# Mutations in a nanobody designed against endoribonuclease YbeY

The target was YbeY from Chloroflexota, an endoribonuclease of a family involved in bacterial ribosomal RNA maturation. The site spanned several β-strands and the face of a neighbouring helix.

Target sequence: MSYEIFIHADPRYHHKIHDLEMIADTALHYLHAQPGDLTLVLADNETIQQLNNEFAGVNQPTDVLSFPNGDTDVETDRTYYGDIVLSIPFAEEQAREAGHSLKDELTLLILHGILHLLGFEHSDNRERQEMWSLQDEILAHLGSKITSPR

Starting nanobody (VHH): QVQLVESGGGLVQAGGSLRLSCAASGRLLPISTRGWYRQAPGKQRELVAAITGGGRIKYGDFVKGRFTISRGNAKNTVYLQMNSLSVEDTAVYYCAASNNIFDFDTRFDVSGMEYWGQGTQVTVSS

Computed backbone of the complex, before any changes:
């Protein structure tokens, strides 16, 4: 298999979201990523805030964090790309404010997380535009009518 | 499935040192907590040292600066350097890990660990 997408969820969120594996799988295929795996972690604001503080020194909740790994298993020749941690309540609030569904919001956050795991940055204007353009292309491929927020 | 294998235990004289290592196989997440726990005869299993993916460390109170936990160059390996050992440090030492990060208050506790090794005996003679 080209990709395996694992879900690691706080028990409160086991039933909230379907098809997240398909979203991540589609994005990786579209980007022609090497065979490999990643984990989507579904968390609350407290958990993501503590991770943000611990790994980046920012003691604030956020919507998504990416934790790259990049190790290749010598026995299988597969890459583990890393973890994408999502705050479900943060995403719920952002979806409400933007006027679209939670699933649409999580789609945006997963795409953003995958691009970061693959090494895309947004530290300058060219990188930001490239990243947003790729996100918009993948959103269209998934049949979504929303565009990347700015 | 995660499997943990300890090594480095043995017999050592009081005041001596040992280095334990734990090799993990299977899928431990970059955000996982990993650590060392010990159980002396007739006592409950207790935290020795644990480290998160981000490098946050917690030691048991009895360690008092004598032990150091670290991650190896291969990210699936964790070490425990034990210095100034005393007879009271005699125990079975277990490697443990958990991908469950949702209960931050218990992430270093025995109850927070999902995977356990078989243990390695450390015996400190007087």
């Amino acid at each position: 298999m080209s990709y395996e997408i694992f879900i690691h969820a706080d028990p409160r969120y086991h039933h909230k979201i379907h098809d997240l594996e398909m979203i991540a799988d589609t994005a990786l295929h579209y980007l022609h990523a090497q065979p490999g795996d990643l984990t989507l972690v579904l968390a609350d604001n407290e958990t993501i805030q503590q991770l943000n503080n611990e790994f980046a020194g920012v003691n604030q909740p956020t919507d998504v964090l990416s934790f790259p790994n990049g190790d290749t298993d010598v026995e299988t020749d597969r890459t583990y790309y890393g973890d994408i941690v999502l705050s479900i309540p943060f995403a719920e609030e952002q979806a409400r404010e933007a006027g679209h569904s939670l699933k649409d919001e999580l789609t945006l956050l997963i795409l953003h997380g995958i691009l970061h795991l693959l090494g895309f940055e947004h530290s300058d204007n060219r990188e930001r535009q490239e990243m947003w353009s790729l996100q918009d292309e993948i959103l269209a491929h998934l049949g979504s009518k929303i565009t990347s927020p700015r | 499935q995660v499997q943990l294998v300890e090594s480095g235990g043995g017999l050592v004289q009081a005041g001596g040192s040992l280095r334990l290592s734990c090799a993990a196989s299977g899928r431990l997440l970059p955000i996982s907590t990993r650590g060392w726990y010990r159980q002396a005869p007739g006592k409950q299993r207790e935290l020795v040292a644990a480290i998160t993916g981000g490098g946050r460390i917690k030691y048991g109170d009895f360690v008092k600066g004598r032990f150091t936990i670290s991650r190896g160059n291969a990210k699936n390996t964790v070490y425990l350097q034990m210095n100034s050992l005393s007879v009271e440090d005699t125990a079975v030492y277990y490697c443990a890990a958990s991908n469950n990060i949702f209960d931050f208050d218990t992430r270093f506790d025995v109850s927070g660990m999902e995977y356990w090794g078989q243990g390695t005996q450390v015996t400190v003679s007087s």

Residues are numbered sequentially along each chain, without an antibody numbering scheme. All structures and outcomes were predicted by computation, and binding was never measured.

Initially, the binder's CDR1 lay across target strand residues including H8, F67, Y80 and D83, while CDR2 met E54 on the target helix. CDR3 reached both surfaces. Each trial mutated the baseline, meaning the best design up to that point.

## Trial 1: N100->Q and F104->L

The CDR3 mutations N100->Q and F104->L left predicted binding essentially unchanged. Either amide at position 100 only grazed target H8. Phenylalanine 104 had rested against target T47, Q50 and L51, whereas leucine met E46 and Q50, and binder I101 picked up target T47. Another sizeable hydrophobic residue could apparently serve on this helix. Neither mutation was kept.

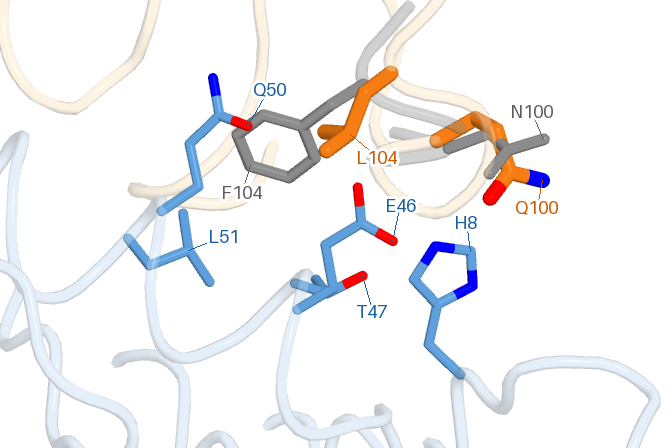
F104->L and N100->Q, with old side chains in gray, new ones in orange, and target H8, E46, T47, Q50 and L51 in blue. Each close-up shows one of several predicted models, with close polar atoms joined by dashes; the text goes by what most predictions agree on, which may be fewer bonds.

## Trial 2: R27->K and G53->A

With R27->K in CDR1 and G53->A in CDR2, computed binding went down. Binder R27 had lain against target F6 and Y80, and G53 had skimmed target F55. Lysine lacks the flat guanidinium group that suits aromatic neighbours, but the mutant could not be placed reliably, leaving the cause open. The baseline stood.

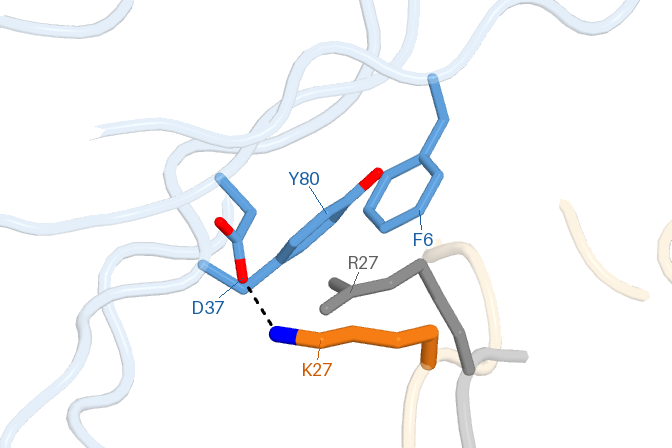
R27->K beside target F6, D37 and Y80.

## Trial 3: R34->M

R34->M, in CDR1, improved predicted binding and was adopted. Neither side chain touched the target consistently, although binder I101 gained packing against target T47. Removing the positive charge may have influenced the loops indirectly; the contacts at position 34 offered no explanation.

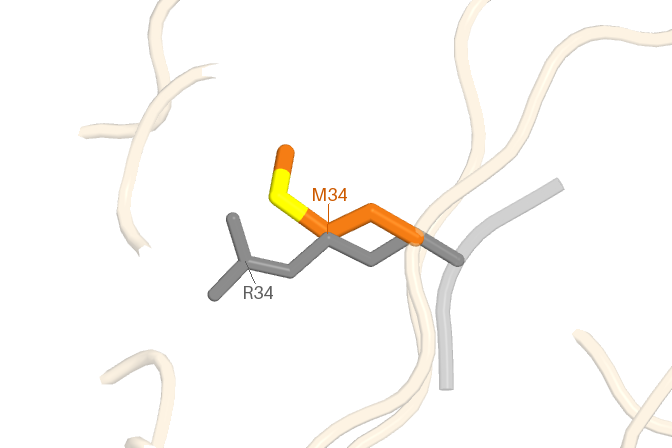
R34->M, with no target residue near enough to be drawn.

## Trial 4: L29->Q and F104->W

Combining L29->Q in CDR1 with F104->W in CDR3 was predicted to be advantageous, and both were carried forward. Leucine 29 had touched target H8, T39 and D83; glutamine retained the latter two and hydrogen-bonded to D83. Tryptophan 104 kept target Q50 and L51 while exchanging T47 for E54. Elsewhere, binder I31 traded target V41 for L51, and binder N99 lost its backbone hydrogen bond to target H8. An amide beside a carboxylate and a broader ring on the helix were both plausible benefits, but they could not be separated.

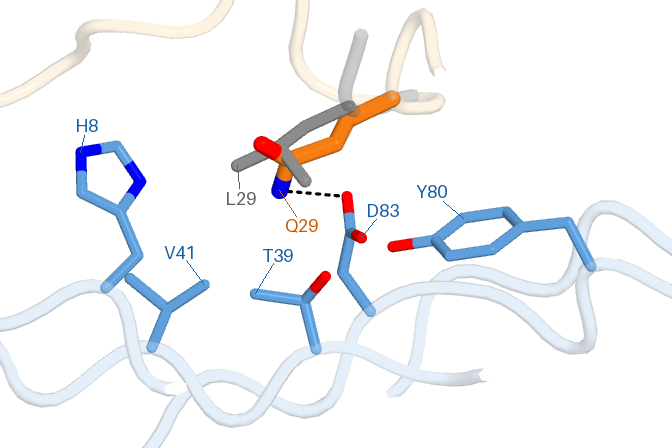
L29->Q among target H8, T39, V41, Y80 and D83.

## Trial 5: P30->A

The CDR1 mutant P30->A came out ahead in the prediction and became the baseline. Proline had contacted target F67, N69, Y80, G82 and D83. Alanine packed only against F67, but formed a backbone hydrogen bond to D83, while binder Q29 moved its hydrogen bond from target D83 to H8. Proline has no backbone NH, so supplying this donor probably outweighed the lost packing.

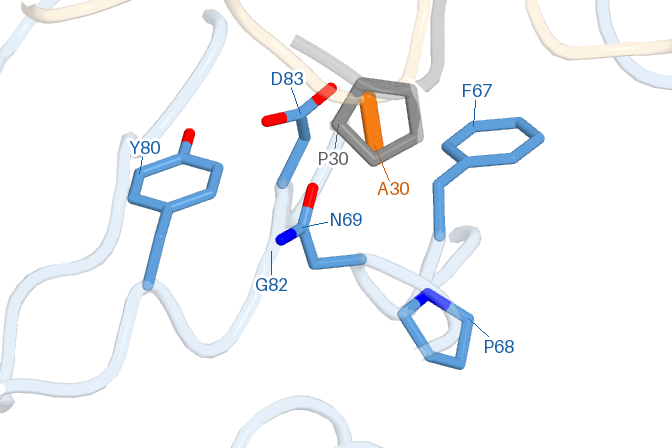
P30->A with target F67, P68, N69, Y80, G82 and D83.

## Trial 6: N99->S and F102->R

Together, N99->S and F102->R in CDR3 greatly reduced predicted binding and were discarded. Binder N99 had only brushed target H8, whereas F102 had nestled among target H8, A9, D10, V41, L42, A43 and T47. The mutant had no dependable modelled position. Burying a charge in that partly nonpolar pocket was a plausible cause, though the serine may have contributed.

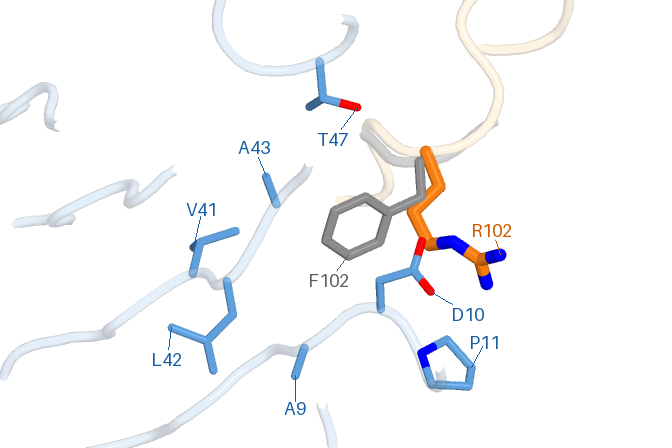
F102->R with target A9, D10, P11, V41, L42, A43 and T47.

## Trial 7: Q29->R and G53->Y

The pairing of Q29->R in CDR1 and G53->Y in CDR2 was predicted to be very harmful. Like glutamine, arginine 29 hydrogen-bonded to target H8 and touched T39, but it lost D83. Where glycine had scarcely reached target F55, tyrosine 53 packed against F55 and F67 and hydrogen-bonded to the P68 backbone. Binder I31 and I101, however, lost target F55 and L51, respectively. The new contacts evidently did not offset the disruption, and the baseline was retained.

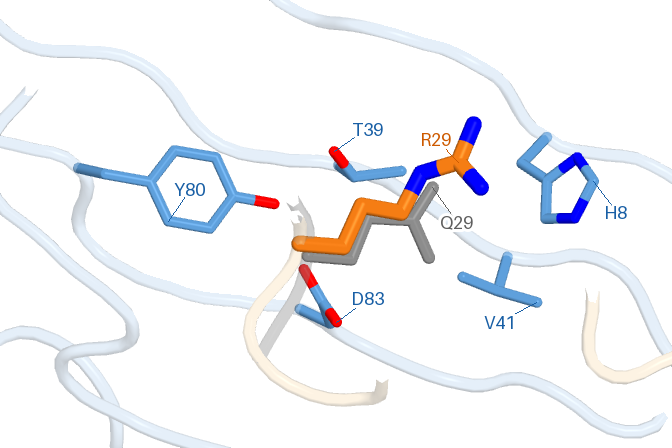
Q29->R among target H8, T39, V41, Y80 and D83.

## Trial 8: F102->Y and R107->L

After the CDR3 mutations F102->Y and R107->L, computed binding went down sharply, and neither was kept. One added a hydroxyl to the ring lodged by target A9 and V41; the other removed the charge that had paired with target E54. The modelled complex was too uncertain to show new contacts, and this trial alone could not apportion the loss.

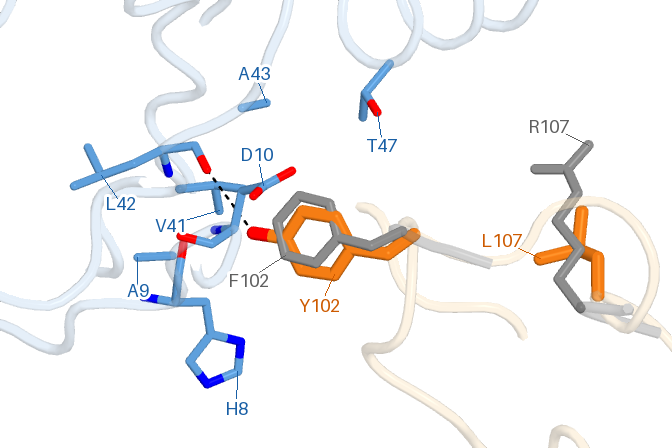
F102->Y and R107->L, with target residues including H8, A9, D10, V41 and A43.

## Trial 9: I101->V

I101->V in CDR3 was predicted to be tolerated, with no clear gain. Isoleucine had touched target T47 and L51, while valine, shorter by one carbon, reached only T47. That extra reach appeared to matter little. The baseline kept isoleucine.

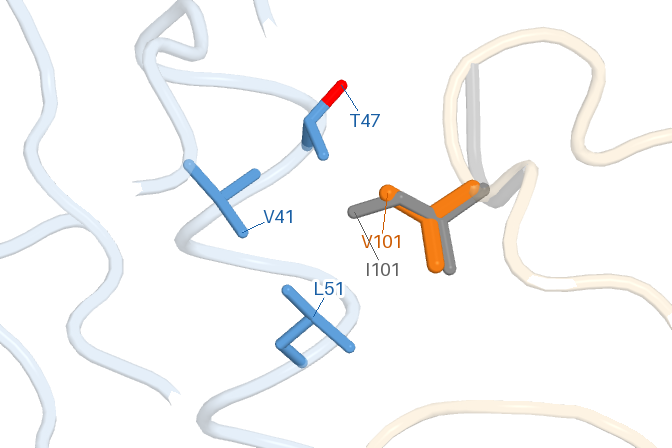
I101->V near target V41, T47 and L51.

## Trial 10: R107->L

On its own, R107->L in CDR3 reduced predicted binding and was rejected. Arginine had formed a salt bridge with target E54, whereas leucine made no persistent contact. New hydrogen bonds from the binder's G54 backbone to target E54, and from binder W104 to target Q50, apparently could not replace the charge pair.

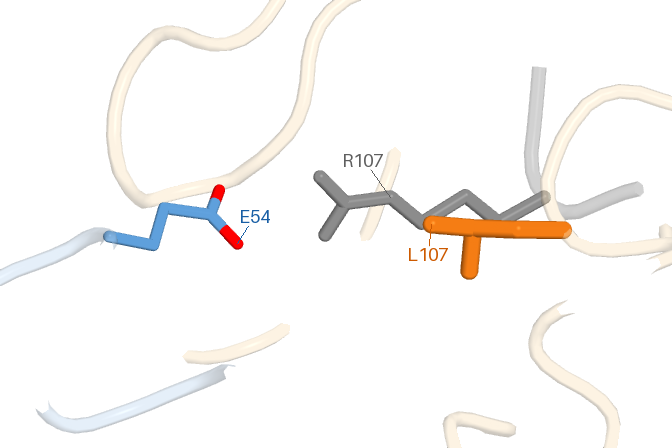
R107->L and target E54.

## Trial 11: F102->Y

The single CDR3 mutation F102->Y was predicted to be severely damaging and was dropped. Tyrosine hydrogen-bonded to the target backbone at H8, D10 and L42, but lost phenylalanine's packing against V41, L42 and T47. Binder I101 also lost target L51. The pocket seemed to fit an unsubstituted ring closely, so that the hydrogen bonds did not repay the cost of desolvating and accommodating a hydroxyl.

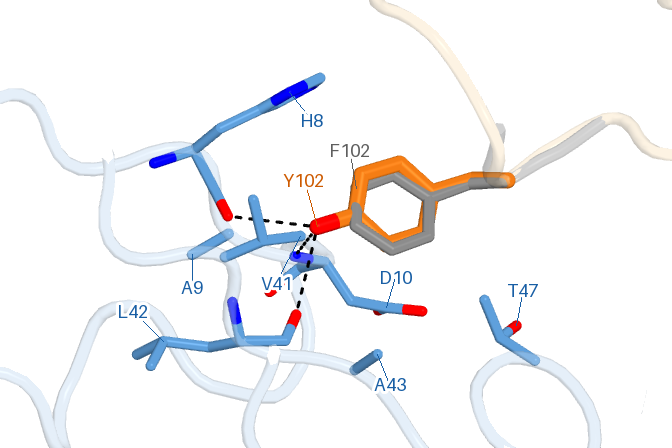
F102->Y among target H8, A9, D10, V41, L42, A43 and T47.

## Trial 12: R107->K

The R107->K mutant, altered in CDR3, came out behind in the prediction. Lysine preserved the salt bridge to target E54, and binder W104 gained a hydrogen bond to target Q50, so the contacts did not explain the decline. Arginine's longer reach and forked hydrogen-bonding group may have suited the carboxylate better. Arginine stayed in the baseline.

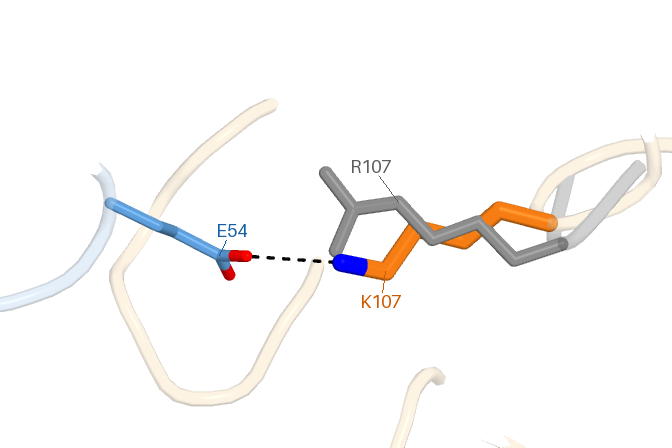
R107->K and target E54.

## Trial 13: N100->Q and F102->T

Introducing N100->Q and F102->T into CDR3 strongly reduced predicted binding, and both were set aside. No reliable binding geometry emerged. Binder N100 had made only glancing contact with target H8, and glutamine there had been tolerated within the pair in trial 1. Suspicion therefore fell on threonine 102, probably too small and polar to replace the ring between target A9 and V41.

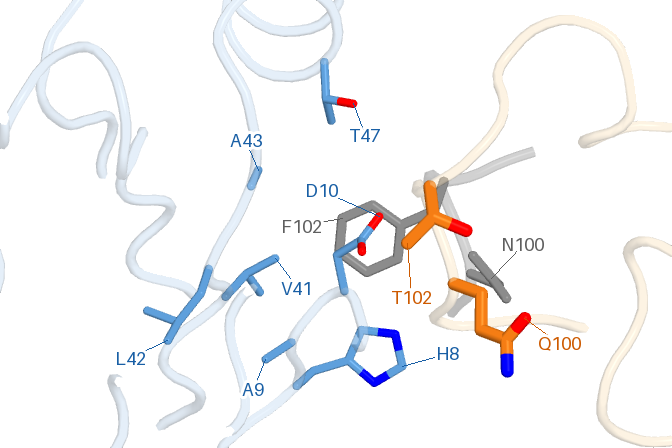
F102->T and N100->Q, with target residues including H8, A9, D10, V41 and A43.

## Trial 14: W104->T

W104->T in CDR3 sent computed binding steeply down and was not retained. Tryptophan had covered target Q50, L51 and E54; threonine hardly reached Q50. Binder T52 and I101 also lost their packing against target E54 and L51, respectively. A bulky hydrophobic residue here seemed both to cover the helix and to support neighbouring contacts.

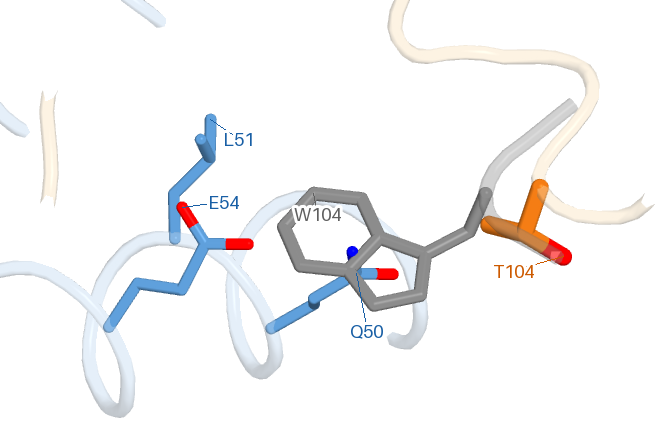
W104->T beside target Q50, L51 and E54.

## Trial 15: W104->S and R107->H

The CDR3 pair W104->S and R107->H came out far behind in the prediction, leaving the baseline in place. Neither new residue held a lasting contact, so tryptophan's helix packing and arginine's salt bridge both disappeared. Binder R56 formed its own salt bridge with target E54, evidently without compensating. The result agreed with the earlier single mutations at both positions.

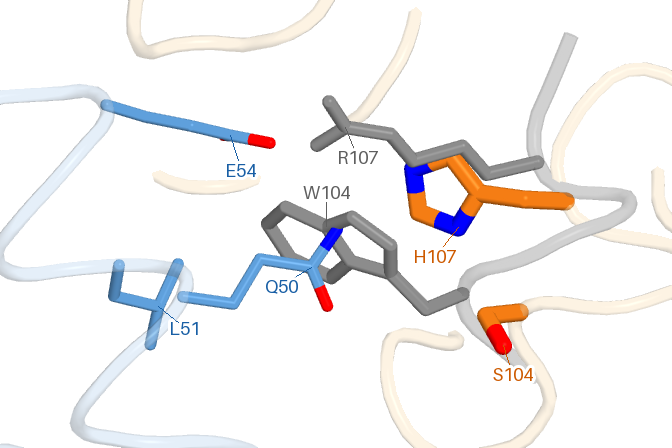
W104->S and R107->H with target Q50, L51 and E54.

## Trial 16: N99->D and I101->V

N99->D with I101->V, both in CDR3, was predicted to be helpful, and the pair entered the baseline. Position 99 still only grazed target H8, valine retained isoleucine's contacts with target T47 and L51, and binder F102 lost target T47. Because I101->V alone had been neutral on the same baseline, the gain probably came from aspartate, alone or in concert with valine. The contacts did not reveal why.

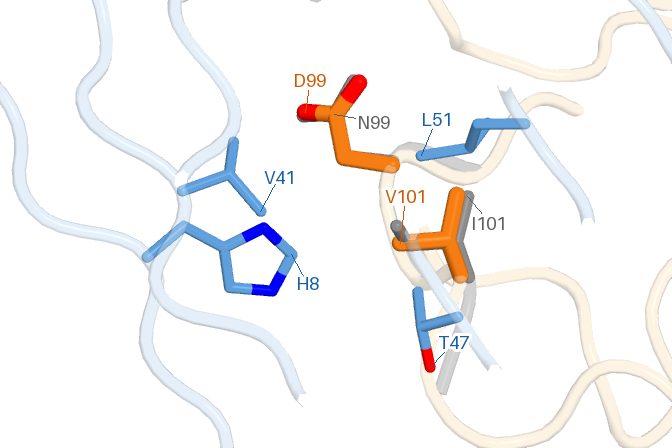
I101->V and N99->D with target H8, V41, T47 and L51.

## Trial 17: T52->L and G53->Y

With T52->L and G53->Y in CDR2, computed binding went up, and both were kept. Leucine 52 gave up threonine's hydrogen bond to target E54 but packed against both E54 and F55. Tyrosine 53 again replaced glycine's marginal contact with packing against target F55 and F67 and a hydrogen bond to the P68 backbone. Binder R56 gained a salt bridge to target E54, and binder W104 reached target F55.

Fuller coverage of this aromatic patch was a likely benefit. Tyrosine had made the same contacts in trial 7, suggesting that the opposite outcomes arose from its partner mutation or the changed baseline.

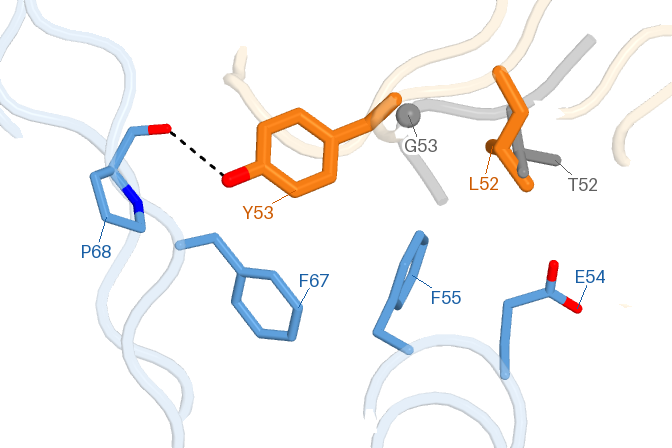
T52->L and G53->Y with target E54, F55, F67 and P68.

## The final design and what the target favored

The design from trial 17 was the best overall, with predicted binding greatly improved over the start and a confidently modelled interface. It carried L29->Q, P30->A, R34->M, T52->L, G53->Y, N99->D, I101->V and F104->W.

Final nanobody: QVQLVESGGGLVQAGGSLRLSCAASGRLQAISTMGWYRQAPGKQRELVAAILYGGRIKYGDFVKGRFTISRGNAKNTVYLQMNSLSVEDTAVYYCAASDNVFDWDTRFDVSGMEYWGQGTQVTVSS

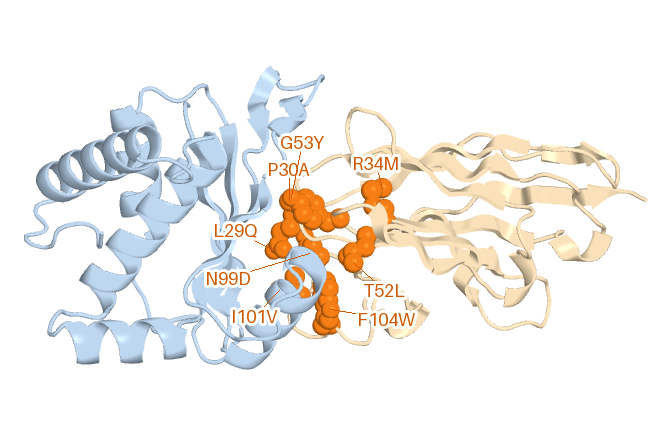
The final complex, with the target in pale blue, the binder in pale orange, and side chains that differ from the start as orange spheres.

In CDR3, the predictions favored phenylalanine at binder position 102, in the pocket bounded by target H8 to D10 and V41 to A43. Against the target helix, they favored a large hydrophobic residue such as tryptophan at binder position 104, isoleucine or valine at 101, and arginine at 107 to pair with target E54.

In CDR1, they favored alanine over proline at 30, probably because its backbone could donate a hydrogen bond to target D83. Binder Q29 beside target H8 and D83, and binder L52 and Y53 over the target's F55 and F67 patch, were supported only within paired mutations. Binder M34 and D99 were favored without an evident contact explanation.

The predictions argued against tyrosine at binder position 102, small polar residues at 104, and replacing arginine at 107, even with lysine. Arginine or threonine at 102 and arginine at 29 also looked unfavorable, though each was tested only in a pair. Overall, they favored preserving the fit of the CDR3 rings and the arginine salt bridge over gaining hydrogen bonds at their expense.